Researcher: The target is an HMA2 domain-containing protein from Holdemanella, possibly just one domain of it: MSSFTIAHDIPGRMRILYGKNKLSSVQGEVLKKDLYAWPMIESVEVINVTGSVLMLYDKAQKGLLLNKLKDLDI

The starting binder is an antibody Fv: VH: EVQLQQSGAELVRPGASVKLSCKASGYTSTNVLFHWVKQTPVHGLEWIGAIKLVNGGTVYNQKFKGKATLTADISSTTAYMELRSLTSEDSAVYFCISTGIRDSIFYWGQGTTLTVSS VL: DIVMTQSPSSLAVSAGEKVTLSCKSSQSLKVPDDPDHVLAWYQQKPGLSPTLLIYWASTRYSGVPDRFTGSGSGTDFTLTITSVQAEDLAVYYCKQYLYYLTFGGGTKLEIK

Predicted starting complex, target first:
């Protein structure tokens, strides 16, 4: 099952809450780098204290994005 | 205004490798994705893979893993595809395609004809 | 992987006739929680690279004549060309871009 919940979702812009607790500085940087490498991602913002991840992405590939997020492990 | 210029036709021997290039102009940012596509009469248009200009992130069609290697040069806005261990099955027209990450418009290069012949 | 199937594989018609080209996908091309369908149609004239006709299933690209109409949803899509002209001699491809890229096998249109 996914380790995230979707907090906000409009075409091309998605915010997820990843995990139950805050992320360490290292965890946040690794997550940002991993997501930013994905072809549909234009930008990533990670807020460590809340585990919040904001993504601007190619809305055509929302299905692919959701599939890849399910496989993401922190 | 986006234009893609691909490298010229190649005639190569079986077993060799070749590196094809695709230079893009008209982009104002590095949020660009390059795709490569193979065209043959038998198989039509087949997607090979994609590379993200800004960080070199790649994704490959499983069929072409091991055959194709994608690289890019951010400073010249150029994508490359190396094809290795060439056989006659690799003879095709190869297209590069670019798009802004969040755009729906795909721009096509003119194609590069590769002929693998003894 | 999403398989795209086009039919017919080829056809020949007289100038002025209406043609309908079919494209079917192995799974829905609808964006989750969105009405949009991620399907494009391309025209490839002999010796040239493909050019965009239709994207988002039904949106005509700038400069494309209005005789080209895209329609359909889910897994079934259609390109309609009304009053076919000699310059429409080409192979027509559908492409999905919901999950990487996959192209249909193409439909070759000849003008008698």
């Amino acid at each position: 099952m996914s380790s995230f919940t979707i907090a906000h979702d409009i075409p091309g812009r998605m915010r997820i809450l990843y995990g139950k607790n805050k992320l360490s500085s290292v965890q946040g940087e690794v997550l940002k780098k991993d997501l930013y490498a994905w072809p549909m991602i234009e930008s990533v913002e990670v807020i460590n204290v809340t585990g919040s991840v904001l993504m601007l992405y190619d809305k055509a590939q929302k299905g692919l994005l959701l599939n890849k997020l399910k496989d993401l492990d922190i | 205004e986006v234009q893609l210029q691909q490298s010229g036709a190649e005639l190569v021997r079986p077993g060799a490798s070749v590196k094809l290039s695709c230079k893009a102009s008209g982009y104002t940012s590095t949020n660009v994705l390059f795709h490569w596509v193979k065209q043959t009469p038998v198989h039509g248009l087949e997607w090979i893979g994609a590379i993200k200009l800004v960080n070199g992130g790649t994704v490959y069609n499983q069929k072409f893993k091991g055959k194709a290697t994608l690289t890019a040069d951010i400073s010249s806005t150029t994508a490359y595809m190396e094809l290795r261990s060439l056989t006659s099955e690799d003879s095709a027209v190869y297209f590069c395609i670019s798009t802004g990450i969040r755009d729906s418009i795909f721009y096509w290069g003119q194609g590069t004809t590769l002929t693998v012949s003894s | 992987d999403i398989v795209m199937t086009q039919s017919p594989s080829s056809l020949a018609v007289s100038a002025g006739e209406k043609v309908t080209l079919s494209c079917k996908s192995s799974q829905s091309l609808k964006v989750p929680d969105d009405p949009d369908h991620v399907l494009a149609w391309y025209q490839q004239k002999p010796g040239l690279s493909p050019t965009l006709l239709i994207y988002w299933a039904s949106t005509r690209y700038s400069g494309v004549p209005d005789r080209f109409t895209g329609s359909g949803s889910g897994t079934d899509f259609t390109l309609t060309i009304t009053s076919v002209q000699a310059e429409d001699l080409a192979v027509y491809y559908c492409k999905q871009y919901l999950y990487y890229l996959t192209f249909g096998g193409g439909t070759k249109l000849e003008i008698k």

Where do they meet?

Modeller: Every structure and binding effect here is inferred by computation, not measured. Numbering runs sequentially along each chain, with HC and LC marking the binder's heavy and light chains.

HC covers target Y36 to E42. HC K52 and N55 hydrogen-bond to the target backbone, while HC R102 forms a salt bridge with target E42. LC lies along target K59 to L64.

Researcher: What does LC Y to D at position 97 do?

Modeller: This candidate is predicted to bind far worse. In CDR-L3, the tyrosine rests against target A60; with aspartate, no reliable pose emerges. A short, charged side chain probably makes a poor partner for alanine's methyl group. The starting design remains the template, meaning the best so far.

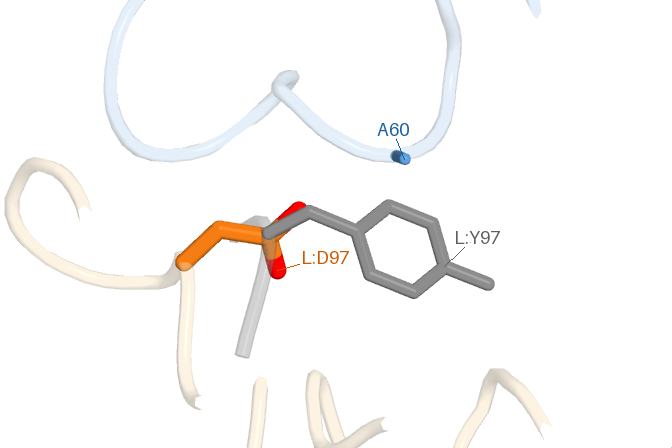
LC Y to D at position 97 is overlaid on the earlier pose by target A60, with the old side chain gray, the new orange and the target blue. Only one of the repeated predictions is pictured each time, with dashes for its possible hydrogen bonds; the text follows the consensus of the predictions, so the two can differ.

Researcher: And HC R to N at position 102, with LC Y to L at position 97?

Modeller: The pair ranks far lower and is dropped. Besides its salt bridge, the CDR-H3 arginine hydrogen-bonds to the backbone of target G12 and Y57 and lies against target L56. The tyrosine at target A60 goes too. The new pose is uncertain, and neither change can be blamed alone.

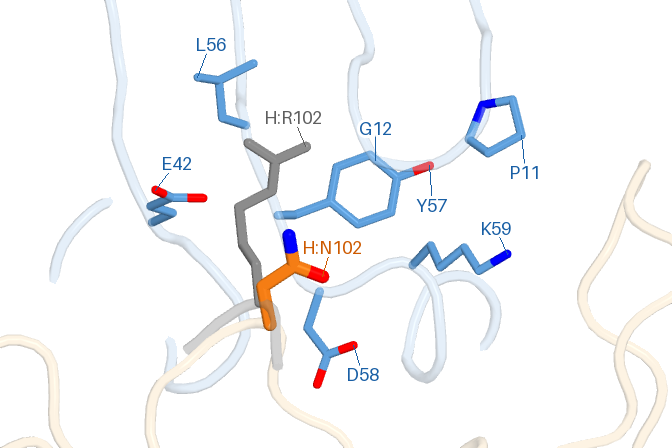
HC R to N at position 102 appears with target G12, E42, L56 and Y57.

Researcher: What about HC L to F at position 33?

Modeller: It is computed to be strongly unfavorable, so leucine stays. This CDR-H1 residue sits against target P39. A rigid, larger ring may not fit there, though the candidate has no dependable pose to confirm that.

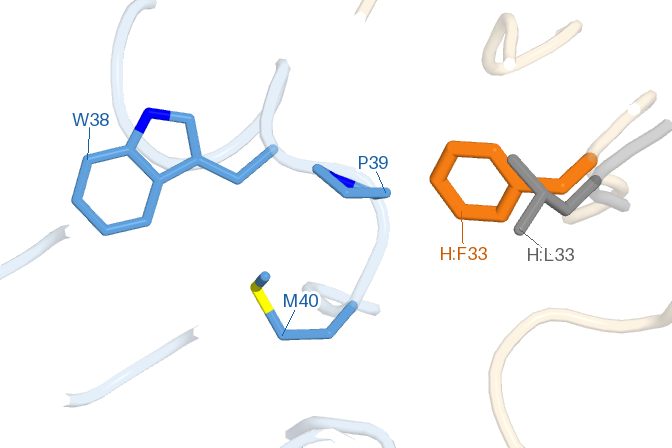
HC L to F at position 33 is shown beside target W38, P39 and M40.

Researcher: How does HC R to I at position 102 fare?

Modeller: It comes out far behind the template, with no trustworthy placement. Isoleucine offers hydrophobic surface, but its side chain cannot pair with target E42 or donate hydrogen bonds, which likely explains the loss.

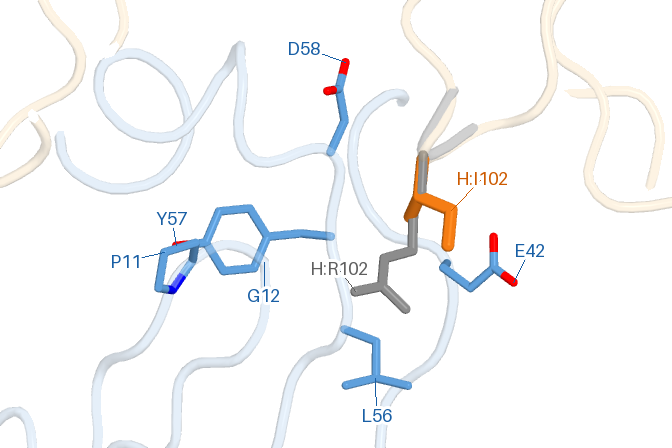
HC R to I at position 102 is drawn among target G12, E42, L56 and Y57.

Researcher: And HC S to E at position 104?

Modeller: This is predicted to bind better and becomes the template. The CDR-H3 serine has no consistent target contact, and glutamate lands near target D58, a like charge, which doesn't explain the gain. Meanwhile LC Y97 leaves target A60 to touch and hydrogen-bond to target Q61, so the benefit may be indirect.

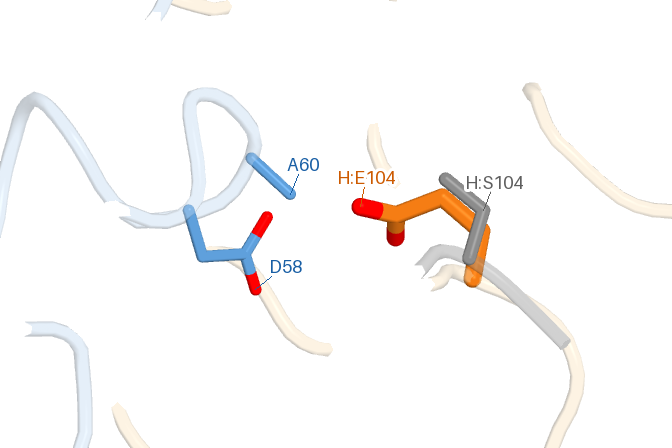
HC S to E at position 104 appears with target D58 and A60.

Researcher: What happens with HC R to S at position 102?

Modeller: It is expected to be a much weaker binder, so arginine stays. The pose is unresolved, but serine is presumably too short to reach the backbone of target G12 and Y57, and it lacks a charge for target E42.

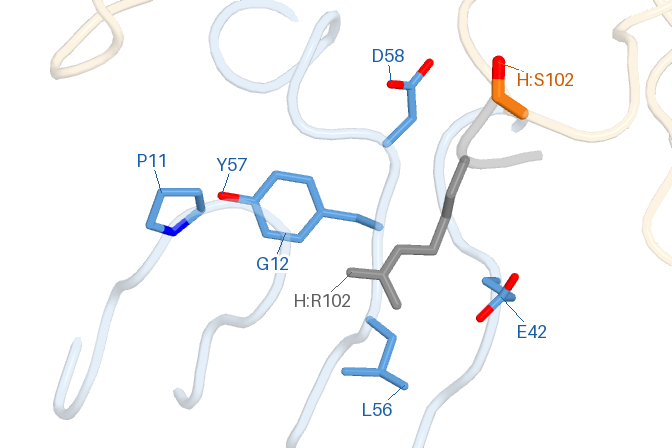
HC R to S at position 102 is overlaid on the earlier pose near target G12, E42 and Y57.

Researcher: And HC G to R at position 100?

Modeller: It ranks higher and is carried forward. Neither residue at this CDR-H3 position holds a steady target contact. Elsewhere, HC R102 gains contact with target D58 and LC D34 with target K59, while HC N31 loses target E42 and HC I101 loses target M40. Replacing flexible glycine might restrain the loop, but the contacts give no clear cause.

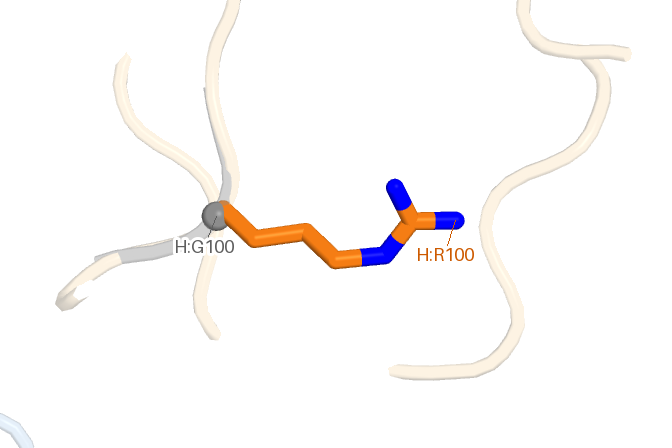
HC G to R at position 100 is shown with no target residue near enough to draw.

Researcher: What of HC N to G at position 55, plus HC D to P at position 103?

Modeller: Together they are predicted to bind far worse, and the template stands. The CDR-H2 asparagine hydrogen-bonds to the backbone of target Y36, while the CDR-H3 aspartate only grazes target D58. No convincing pose remains. The missing amide, a proline distorting the loop, or both could be responsible.

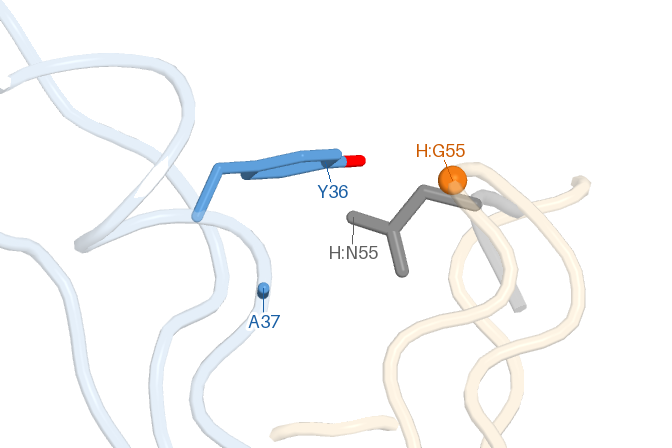
HC N to G at position 55 appears beside target Y36 and A37.

Researcher: How about HC T to K at position 99, with LC L to A at position 98?

Modeller: This candidate comes out ahead in the prediction, and both changes join the template. In CDR-H3, threonine has no lasting target contact, whereas the longer, positive lysine forms a salt bridge with target D58. In CDR-L3, leucine and alanine alike only skim target A60, Q61 and L64. The bridge is a plausible contributor, but neither change is isolated.

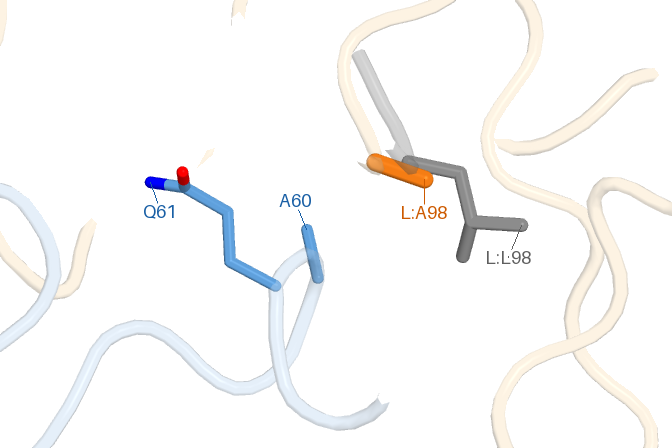
LC L to A at position 98 is drawn with target A60 and Q61.

Researcher: And HC N to Q at position 55, with LC V to Y at position 38?

Modeller: That ranks far lower, so neither is kept. Glutamine touches target Y36 but loses asparagine's hydrogen bond. In CDR-L1, tyrosine extends valine's contact with target A60 to target K59. Hydrogen bonds from HC K52 to target W38 and LC P32 to target K62 also vanish, although others form at target Q61. Either larger residue might disturb the fit.

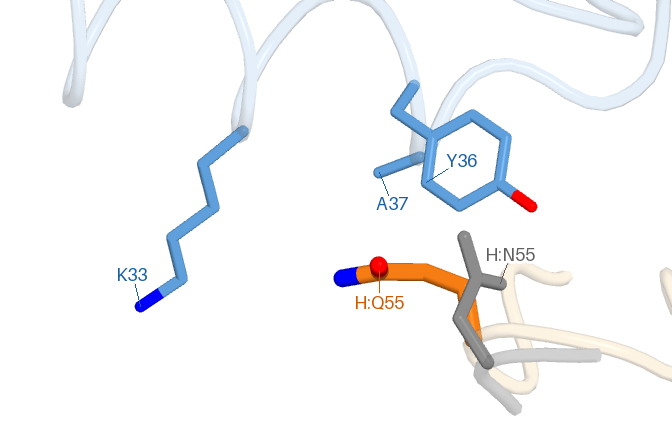
HC N to Q at position 55 is shown with target K33, Y36 and A37.

Researcher: What follows from HC E to Q at position 104, with LC P to I at position 32?

Modeller: The prediction is about level, leaving the template unchanged. Glutamate by now only brushes target K59, while glutamine hydrogen-bonds to target D58. In CDR-L1, isoleucine keeps proline's contact with target K62 but loses the backbone hydrogen bond there and the contacts with target G63 and L66. Gains and losses may cancel.

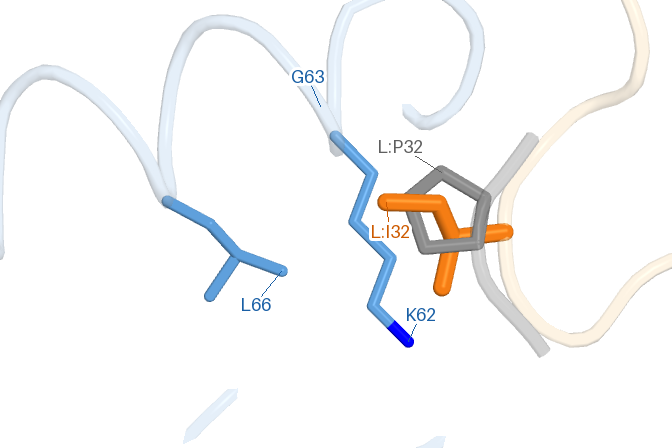
LC P to I at position 32 appears with target K62, G63 and L66.

Researcher: And LC Y to F at position 99?

Modeller: It ranks about the same and isn't adopted. Either ring in CDR-L3 lies against target G63 and L64, suggesting the hydroxyl adds little.

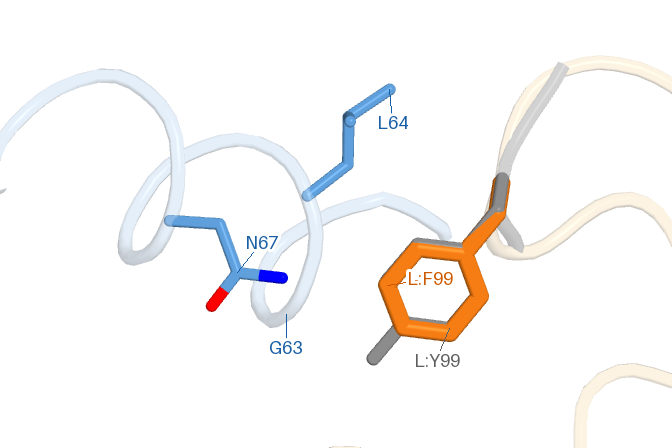
LC Y to F at position 99 is drawn near target G63, L64 and N67.

Researcher: What about its neighbor, LC Y to L at position 100?

Modeller: The change is computed to be roughly neutral, and tyrosine stays. Its ring leans on target L64, which leucine hardly reaches. New contacts between LC Y97 and target Q61 may compensate.

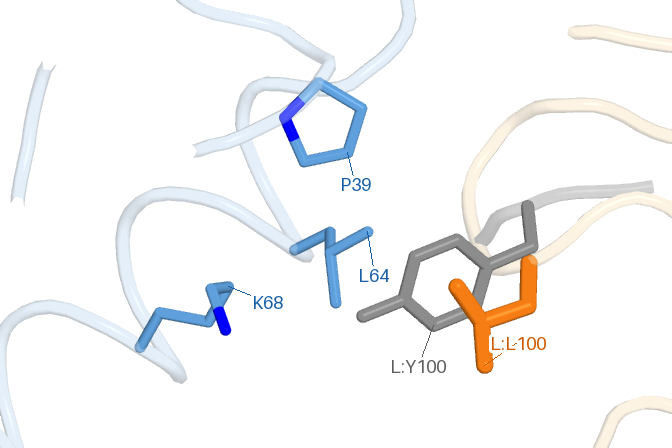
LC Y to L at position 100 is shown with target P39, L64 and K68.

Researcher: How does HC V to P at position 59 compare?

Modeller: It is predicted to bind about as well, so the template holds. In CDR-H2, valine meets target P39, while proline makes only glancing contact. HC N55 loses its hydrogen bond to target Y36, but a new backbone bond between HC G57 and target A37 may substitute.

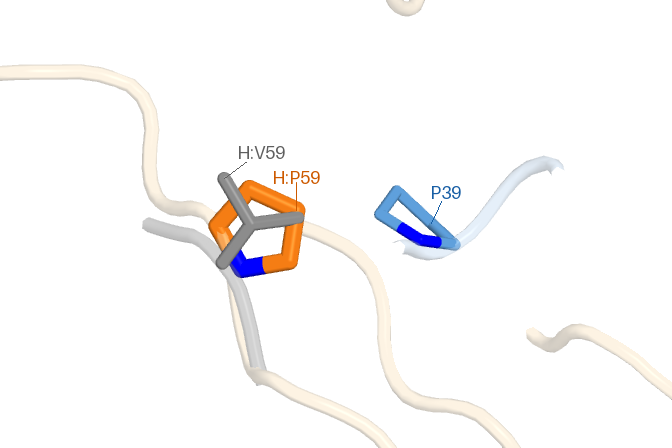
HC V to P at position 59 appears beside target P39.

Researcher: And LC D to N at position 33?

Modeller: It comes out about even and isn't kept. The CDR-L1 aspartate forms a salt bridge with target K62 but sits near negative target D9. Asparagine just brushes target K62, so an attraction and a repulsion probably disappear together.

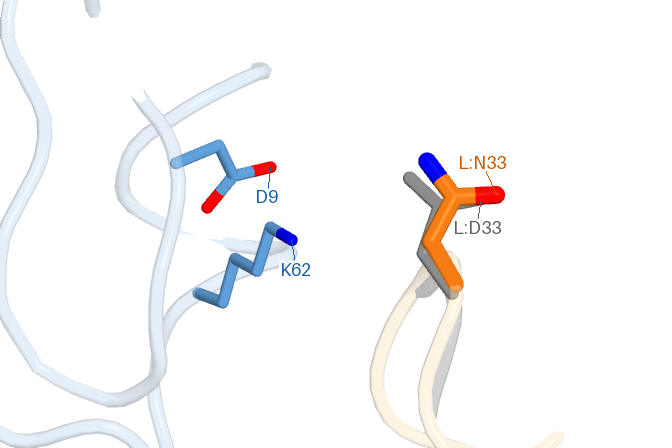
LC D to N at position 33 is drawn with target D9 and K62.

Researcher: Which design is best overall?

Modeller: The template carrying HC K99, R100 and E104 with LC A98. It has a confidently modelled interface and is expected to be a far stronger binder than the start: VH: EVQLQQSGAELVRPGASVKLSCKASGYTSTNVLFHWVKQTPVHGLEWIGAIKLVNGGTVYNQKFKGKATLTADISSTTAYMELRSLTSEDSAVYFCISKRIRDEIFYWGQGTTLTVSS VL: DIVMTQSPSSLAVSAGEKVTLSCKSSQSLKVPDDPDHVLAWYQQKPGLSPTLLIYWASTRYSGVPDRFTGSGSGTDFTLTITSVQAEDLAVYYCKQYAYYLTFGGGTKLEIK

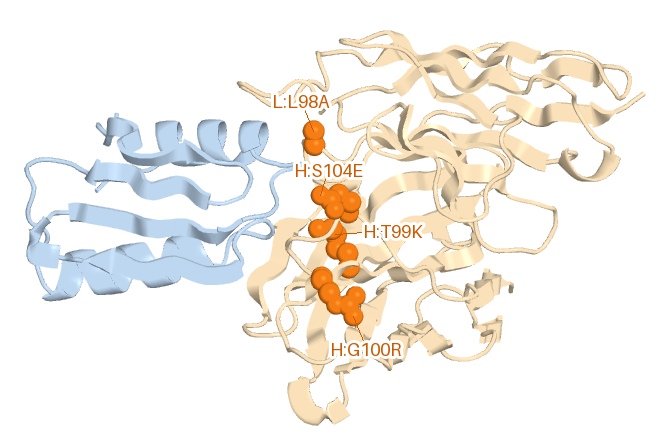
The whole final complex shows the target in pale blue, the binder in pale orange and the changed side chains as orange spheres.

Researcher: What does this target want from a binder?

Modeller: The predictions most clearly favor arginine at HC 102, whose reach and charge serve both target E42 and nearby backbone. They favor leucine over phenylalanine at HC 33, against target P39. The best design also keeps hydrogen-bond donors at HC 52 and 55 for the backbone around target Y36, and tyrosine at LC 97 by target A60.

The predicted gains all involve CDR-H3: E104 and R100, perhaps indirectly, and K99, facing target D58 but assessed only alongside LC A98. There appears to be some latitude at HC 59 and LC 32, 33, 99 and 100.

The predictions argue against short, uncharged replacements for HC R102 and against aspartate at LC 97. Replacing HC N55 also looks risky, though that evidence comes only from paired changes.